# Side-chain preferences of a minibinder against an actinomycete methyltransferase

The starting design was a 76-residue minibinder containing four β-strands, and the modelling gave it no settled position on its target, a class I SAM-dependent methyltransferase from Actinomycetes. The target sequence used here may be one domain of that protein.

Target: MLARCTGPTLDIGCGPGRLTSELTARGISSLGIDISGTAVRLTRLRGGAALKRDVFDRVPGEGRWAHALLADGNIGIGGDPVALLRRVRELIAPGGRVVIEVEPGHELRRRRVRVGGSSWFPWAWLGVGALAGIAQAASFHVAWTGVHGRRHFAELTARN

Starting design: SNAFIKALTLEEAKERVKKALKEAPELVEEIGKLLDKLVKKGLKIIERDIKLSDGRKFYVEVNRLDDGSFMIVVLQ

This is the structural model for those sequences.
């Protein structure tokens, strides 16, 4: 996953910064974004760069990111993977690549969820077997899919 | 060319920007002005598209974080 991140990389839904901090340790320019202030603070404590941002609102460097990551089920942000990928397409540079983690299986599941005392919000889970249709709807090609351990990954590139 | 710079204070932010972007002193000066404006005006974010005299173009964002520290994002 991370070996192909050779330019500015946006870690979308960075959480406590596992990937952002690992990219930083490898000398790869990276920024994590998350709506959780706690997640952003934890990422910074690990030595990663992070900002509190909703991916659907203004994000630094729109149209200029060489790579975008949606790991740890973050393709589910907003509950609509097509809408999310269309948004990510706006964030990446021409020729930019998106690496996503997907679930095994063939389903797209959508539900409203709640975390702690938050309001209810939509979330999605995307099976690898449903990925091609979602990617095409968002004007992406699936460049490859792969498995590492029990985790499924894919790389998407923008069409046009 | 790309840089993500964290600092606890305005002075540290300026020093780290100078170190990280020593090959673009015109850009270092422009970012210093943005950092000064950020603090003087009490702003949390300023962003600019900056074109240097040699034609190089950069996107710059300076942020004042919730804990009072600074984050500078520079993309080419």
């Amino acid at each position: 996953m991370l070996a192909r991140c050779t330019g500015p990389t946006l870690d979308i839904g960075c959480g406590p910064g596992r990937l952002t901090s690992e990219l930083t340790a490898r000398g790869i320019s990276s920024l994590g974004i998350d709506i959780s202030g706690t997640a952003v603070r934890l990422t910074r404590l690990r030595g990663g760069a992070a900002l509190k941002r909703d991916v659907f609102d203004r994000v630094p460097g729109e149209g200029r990111w060489a790579h975008a990551l949606l790991a740890d089920g973050n393709i589910g942000i907003g509950g609509d993977p097509v809408a999310l990928l269309r948004r990510v397409r706006e964030l990446i540079a021409p020729g930019g690549r998106v690496v996503i983690e997907v679930e095994p299986g063939h389903e797209l599941r959508r539900r409203r969820v709640r975390v702690g005392g938050s309001s209810w919000f939509p979330w999605a889970w995307l099976g690898v077997g449903a990925l091609a249709g979602i990617a095409q709807a968002a004007s992406f090609h699936v460049a490859w899919t792969g498995v590492h351990g029990r985790r499924h990954f894919a790389e998407l590139t923008a069409r046009n | 060319s790309n840089a993500f710079i964290k600092a606890l204070t305005l002075e540290e932010a300026k020093e780290r920007v100078k170190k990280a972007l020593k090959e673009a002193p015109e850009l270092v000066e422009e970012i210093g002005k943005l950092l000064d404006k950020l603090v003087k005006k009490g702003l949390k974010i300023i962003e600019r598209d900056i074109k240097l005299s040699d034609g190089r173009k950069f996107y710059v964002e300076v942020n004042r974080l919730d804990d009072g520290s600074f984050m500078i994002v520079v993309l080419q």

All structures were computed, and all effects on binding were predicted from them rather than measured. Each variant was made from, and compared with, the best design up to that point, called the parent.

## N2E and M71R

N2E with M71R seemed to diminish predicted affinity. The pair put an acid in a binder loop and replaced a hydrophobic side chain on strand 4 with a charged one. Neither design could be placed reliably on the target, so contacts could not explain the difference. The starting design remained the parent.

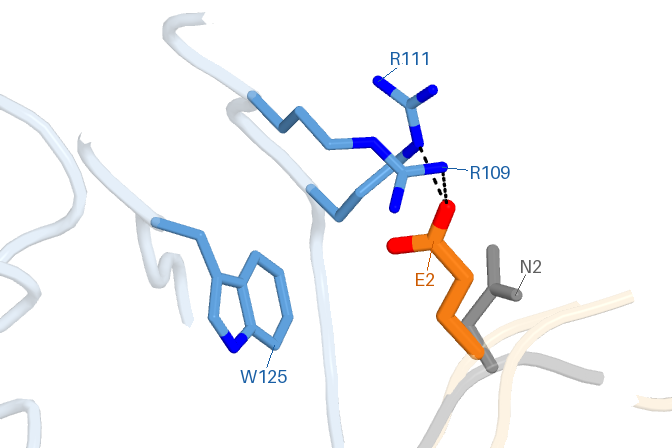
N2E near target R109, R111 and W125, with the old binder laid onto the new pose, the old side chain in gray, the new one in orange and target residues in blue. The close-ups each come from a single predicted structure, whose polar contacts are dashed; a bond that most other predictions lack is treated as absent in the text.

## D49Y and N63D

With D49Y and N63D swapped in, the design ended up a far stronger predicted binder. It now had a defined pose, in which Y49 on strand 2 lay against target R64 and D63 on strand 3 formed a salt bridge with target R53. Both are sensible partners for arginine, the ring offering a flat surface and the carboxylate an opposite charge. They arrived together, so the credit could not be divided, and both were carried forward.

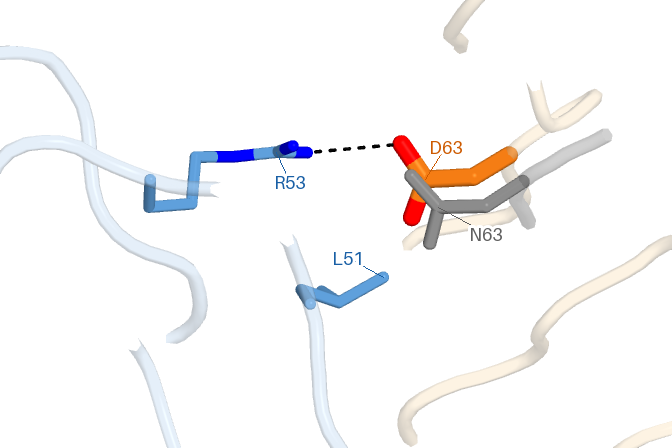
N63D beside target L51 and R53.

## K6F

Benchmarked against the new parent, the K6F variant ranked lower for predicted binding. K6, on strand 1, had rested against target R44 and hydrogen-bonded to its backbone. Phenylalanine kept the packing but could not make the bond.

The pose shifted, and binder F4 left target S30, L31 and A49 for P8. Binder E61 gained a hydrogen bond to the backbone of target G61, and binder D63 a salt bridge with target R58, but these apparently did not compensate.

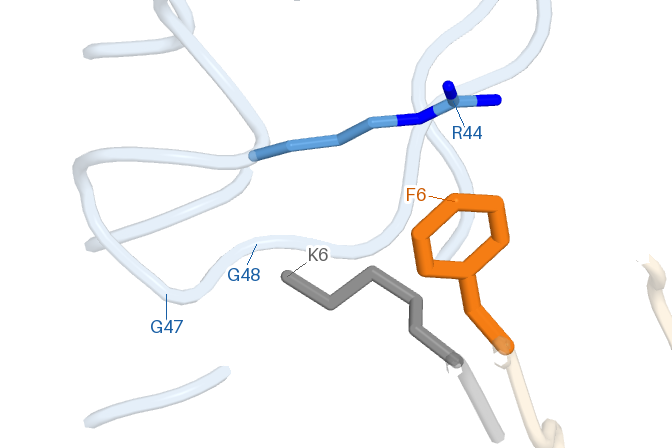
K6F with target R44, G47 and G48.

## F4Y and Q76M

The modelled interaction between the target and the F4Y and Q76M variant suffered badly. In the parent, F4 on strand 1 nestled among target S29, S30, L31, A49 and W65, while the terminal Q76 only grazed target R64. The variant had no dependable pose. The more extensive packing of F4 made it the likelier source of trouble, though this pair alone could not show that.

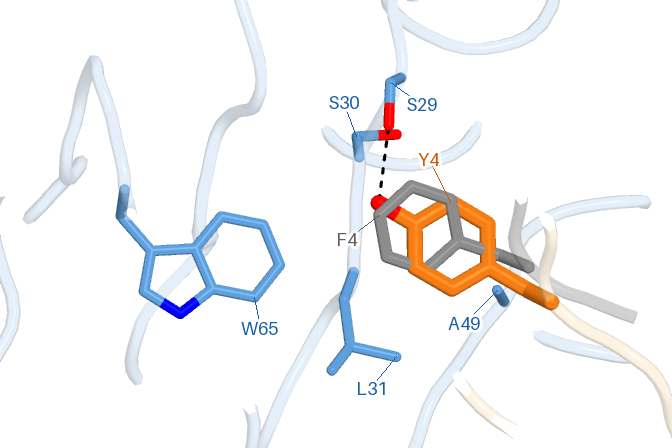
F4Y among target S29, S30, L31, A49 and W65.

## Y59F

With the parent as the baseline, Y59F sharply lowered predicted affinity. Y59, on strand 3, had laid its ring against target P60, G61 and R64 and hydrogen-bonded to target R58. Phenylalanine lacks only the hydroxyl, yet the binder no longer settled into a clear position. That suggested the polar tip mattered in this arginine-rich loop, along with the ring.

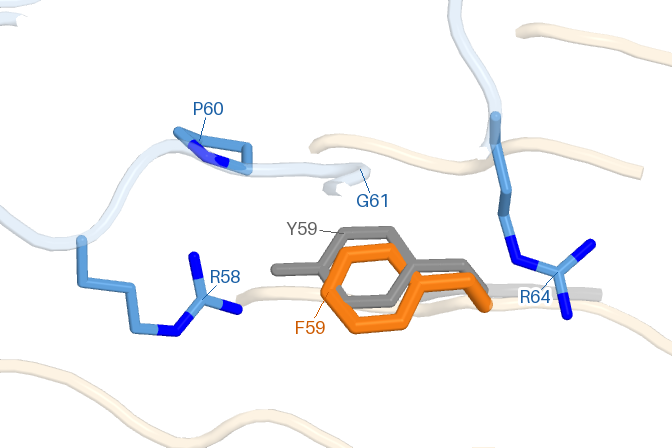
Y59F alongside target R58, P60, G61 and R64.

## K6E

K6E appeared to diminish computed affinity greatly. Glutamate still leaned on target R44 and formed a salt bridge with it, but gave up lysine's hydrogen bond to the backbone. Elsewhere, binder L65 picked up target L51, while binder Y59 lost target P60 and binder M71 lost target A49. Pairing an acid with R44 looks attractive on paper, but it seemed a poor trade for the backbone bond and the packing that were lost.

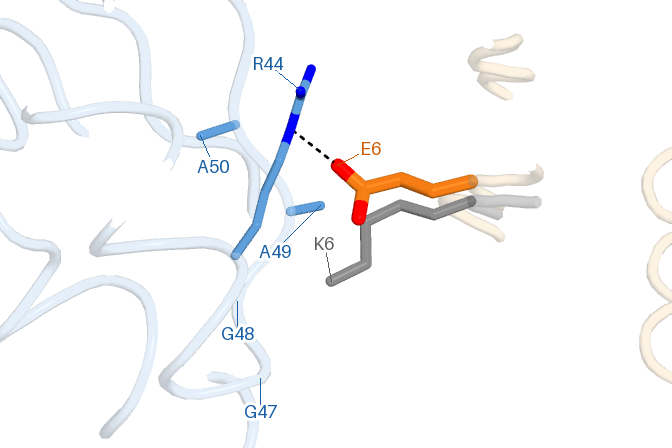
K6E near target R44, G47, G48, A49 and A50.

## Y49A and Y59R

Swapping in Y49A and Y59R left a much weaker binder in the prediction. Both tyrosines had lain against target R64, and Y59 had also engaged target R58, P60 and G61. Alanine removed one ring, and arginine replaced the other with a positive charge in an already basic neighborhood. Either could account for the loss of a reliable pose, and neither was kept.

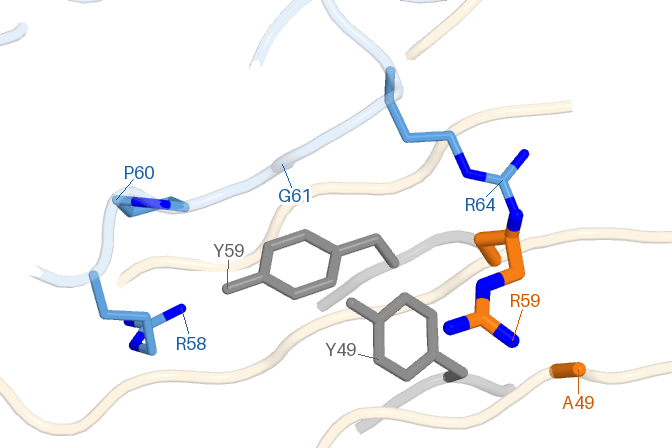
Y59R and Y49A with target R58, P60, G61 and R64.

## F4Y

Set against the parent, F4Y on its own ranked far lower for predicted binding. The binder again lacked a clear placement, so Q76M had not been needed for the earlier drop. The target patch formed by S29, S30, L31, A49 and W65 had accommodated a plain phenyl ring. An added hydroxyl probably either crowded it or would have been buried without a hydrogen-bonding partner.

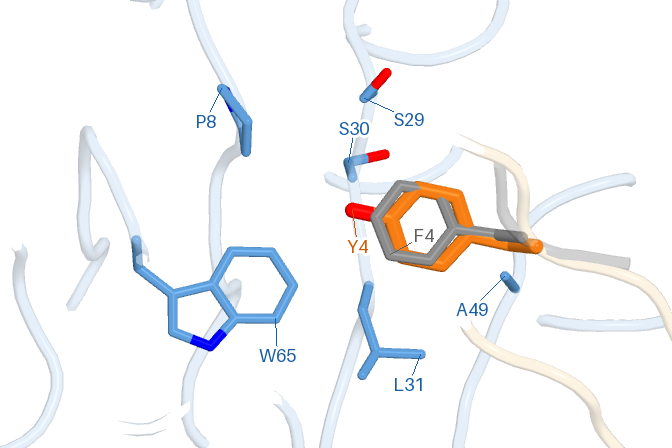
F4Y beside target P8, S29, S30, L31, A49 and W65.

## D63P and L75P

The predicted interaction suffered severely with D63P and L75P. The mutations removed the acid that paired with target R53 and the strand 4 leucine that sat against target P8, R64 and W65, and no convincing pose remained. Proline also lacks a backbone amide hydrogen and fits poorly in most strand positions, so the damage may have extended to the binder's own sheet.

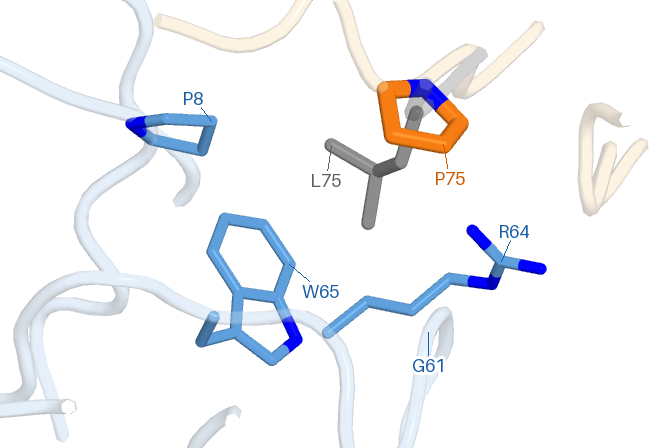
L75P near target P8, G61, R64 and W65, with the variant laid onto the earlier design's pose.

## I45L and K57L

Relative to the parent, I45L with K57L lowered expected affinity by a wide margin. I45 on strand 2 had only brushed target R53 and R58, and K57 on strand 3 had scarcely reached target R64. Such light contacts did not explain why the pose became uncertain. Losing a strand-favoring, β-branched residue or a surface charge might have affected the binder itself, but the two mutations were not separated.

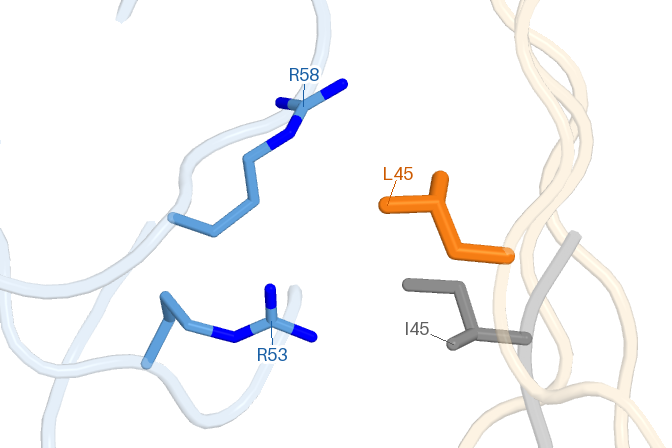
I45L with target R53 and R58.

## K6I

K6I seemed to weaken binding in the model. The pose shifted, and isoleucine sat against target S30, L31 and W65, away from lysine's old partner, R44. Binder Y59 lost its hydrogen bond to target R58, and binder E61 lost its salt bridges with target R53 and R58. The hydrophobic side chain may have drawn strand 1 toward the patch that held binder F4 in the parent, at a cost to the rest of the interface.

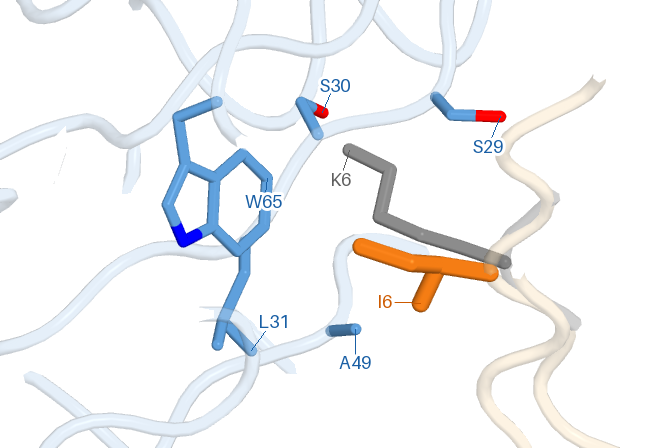
K6I among target S29, S30, L31, A49 and W65, with the old binder laid onto the new pose.

## N2M

With N2M swapped in, the design came out a far weaker predicted binder. N2, in the N-terminal loop, had made only glancing contact with target P8 and S29, yet the methionine variant could not be positioned with any certainty. A small polar residue may suit this edge better than a long hydrophobic one, although the contacts did not account for so large an effect.

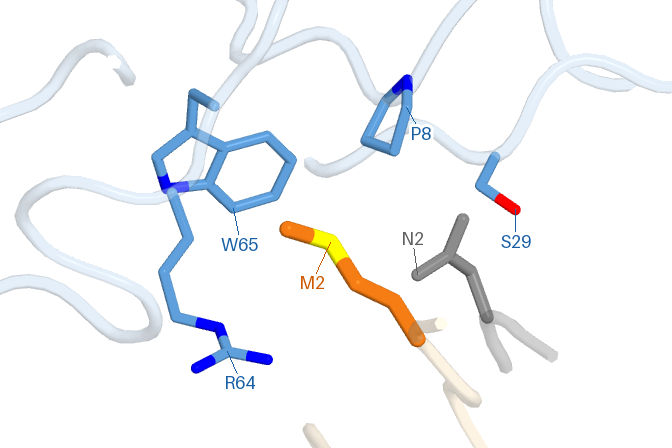
N2M near target P8, S29, R64 and W65.

## E47D

Compared with the parent, the E47D variant ranked much lower for computed binding. E47, on strand 2, had formed a salt bridge with target R58. Aspartate kept the charge but was a methylene shorter, and the binder lost its defined pose. The simplest reading was that the carboxylate needed glutamate's reach to meet the arginine.

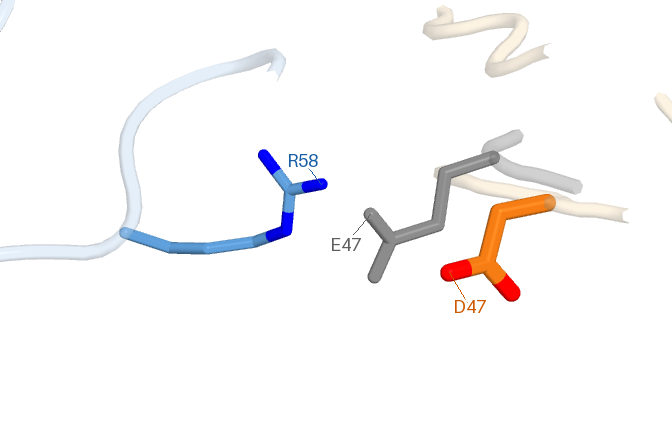
E47D beside target R58.

## Y49A

The modelled interaction suffered heavily with Y49A alone. Cutting the side chain back to a methyl group removed the ring that had covered target R64 and left the binder's placement unresolved. This supported a role for Y49 in its own right, since D63 was still present and did not suffice. The parent kept its tyrosine.

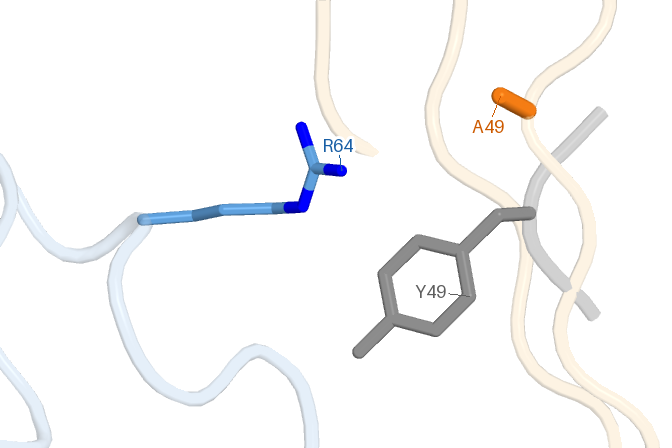
Y49A beside target R64.

## E61W

Taking the parent as the baseline, E61W raised predicted affinity. E61, on strand 3, had formed salt bridges with target R53 and R58 and touched target P60. Tryptophan gave up the charge pairing and spread across target R58, V59 and P60.

The gain came even though binder Y59 lost its hydrogen bond to target R58, binder D63 its salt bridge with target R53, and binder L75 its packing against target R64. Covering this loop with a broad indole was apparently worth more than those interactions. E61W was carried forward.

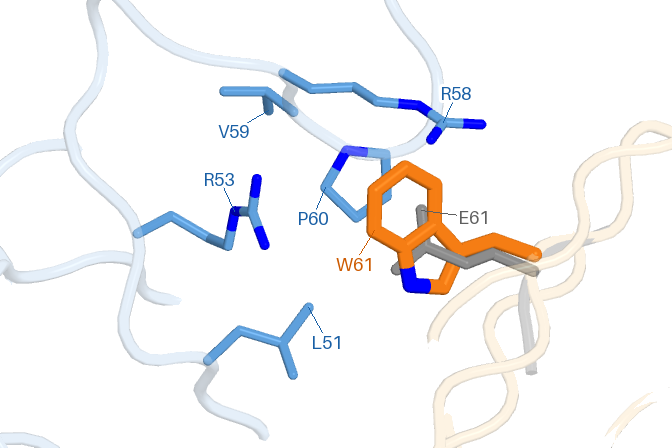
E61W with target L51, R53, R58, V59 and P60.

## L75Q

L75Q appeared to cut predicted affinity steeply. In the new parent, L75 fitted against target P8 and W65, whereas glutamine only skimmed these and nearby G61 and R64. The backbone of binder Q76 gained a hydrogen bond to target R64, but binder Y49 lost its hold on that arginine. Proline and tryptophan present a largely nonpolar surface, which probably suited leucine much better than an amide. L75 stayed.

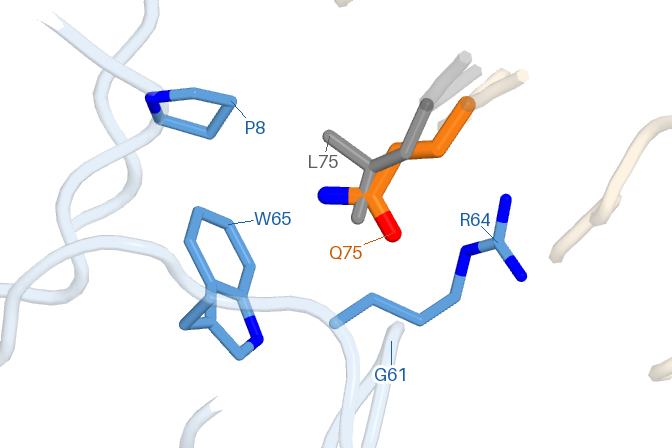
L75Q near target P8, G61, R64 and W65.

## K6Y

Swapping in K6Y gave a stronger predicted binder. In the W61 parent, K6 still lay against target R44 but no longer bonded to its backbone, and the positive charges sat close together. Tyrosine kept the packing and presumably relieved the repulsion.

Charge removal could not be the whole story, because phenylalanine and isoleucine had both lost ground here. Tyrosine's polar tip may have helped, or lysine may have been easier to replace once its hydrogen bond was gone. The K6Y variant became the parent.

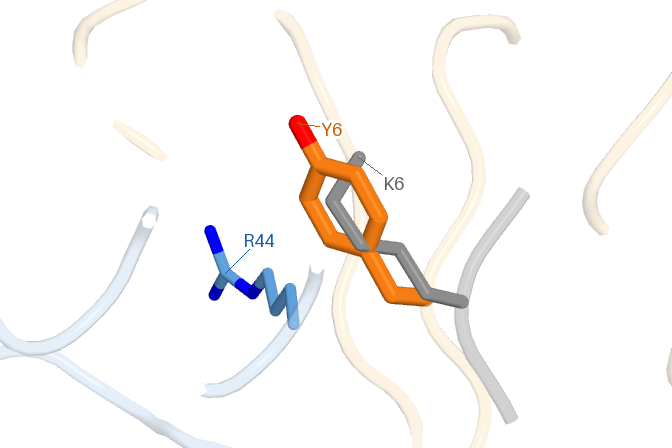
K6Y beside target R44.

## Y6H

Benchmarked against that parent, the Y6H variant ranked about equally for predicted binding. Histidine stayed against target R44 and added a hydrogen bond to it, while binder W61 gained contact with target R53. The extra contacts brought no clear advantage, which suggested that either polar aromatic ring could serve here. Y6 was retained.

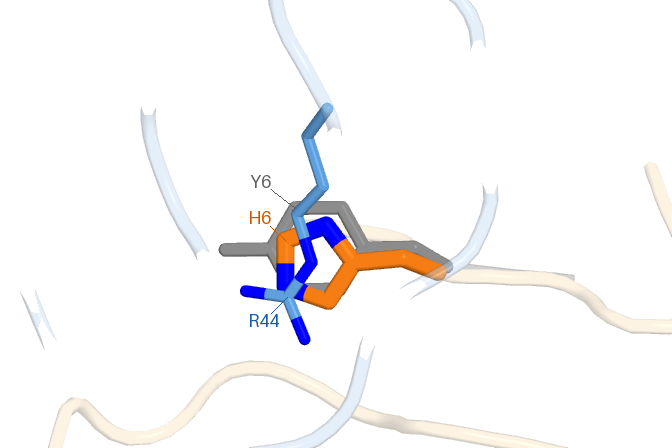
Y6H beside target R44.

## Y6F and I45K

The computed interaction suffered with Y6F and I45K. F6 lay against target R44 as tyrosine had, but lysine at position 45 replaced isoleucine's packing against target R58 with a nearby like charge. Target R53 gained packing from binder W61 and a salt bridge from binder D63, without making up the difference. Repulsion from R58 was a plausible cause, though the missing hydroxyl at position 6 could also have contributed. Neither mutation was kept.

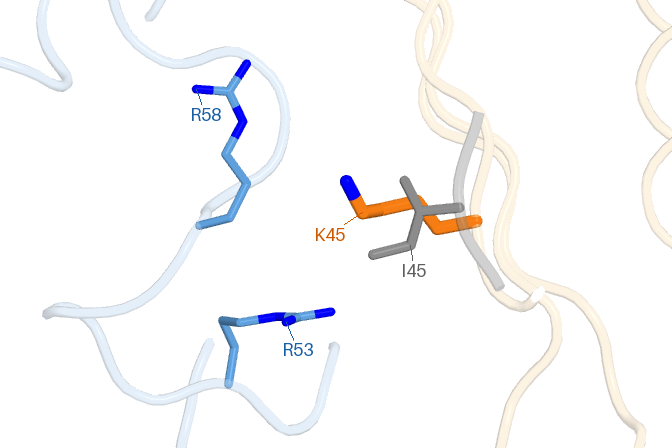
I45K with target R53 and R58.

## The resulting design and what the target favors

The best design overall was the K6Y variant, carrying K6Y, D49Y, E61W and N63D relative to the start. It ranked far above the starting design for predicted binding, and its interface was modelled with confidence.

Final design: SNAFIYALTLEEAKERVKKALKEAPELVEEIGKLLDKLVKKGLKIIERYIKLSDGRKFYVWVDRLDDGSFMIVVLQ

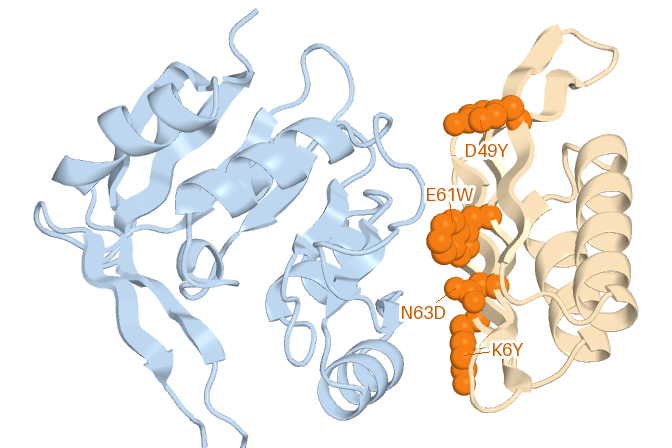
The whole final complex, with the target in pale blue, the binder in pale orange and the side chains that differ from the start as orange spheres.

The predictions favored a sheet that laid aromatic side chains over the target's arginine-rich loop. Binder W61 covered target R58, V59 and P60, and binder Y49 lay against target R64. Binder Y59 met target P60, G61 and R64, ending with a hydrogen bond to the G61 backbone. Target R58 was also flanked by the binder's hydrophobic I45 and by E47, where glutamate's length seemed important. Acids were not favored beside every arginine: tryptophan outranked glutamate at binder position 61, and D63 had lost its salt bridge in the final complex.

The neighboring surface favored nonpolar side chains, with binder F4 against target S29, S30, A49 and W65, and binder L75 against target P8 and W65. Binder M71 and V73 added packing against target L51 and P60, respectively, though neither was tested alone. Binder N2 hydrogen-bonded to target S29, and with W61 present, position 6 did best with tyrosine or histidine against target R44.

On the binder, the predictions argued against a hydroxyl on F4, an amide in place of L75, methionine at position 2, an acid at position 6, and any trimming of E47, Y49 or Y59. Prolines in the strands and new positive charges facing the target's arginines also looked unfavorable, although that evidence came from paired mutations. Chemically conservative changes were no safe choice here, since a hydroxyl or a methylene could be enough to unsettle the modelled complex.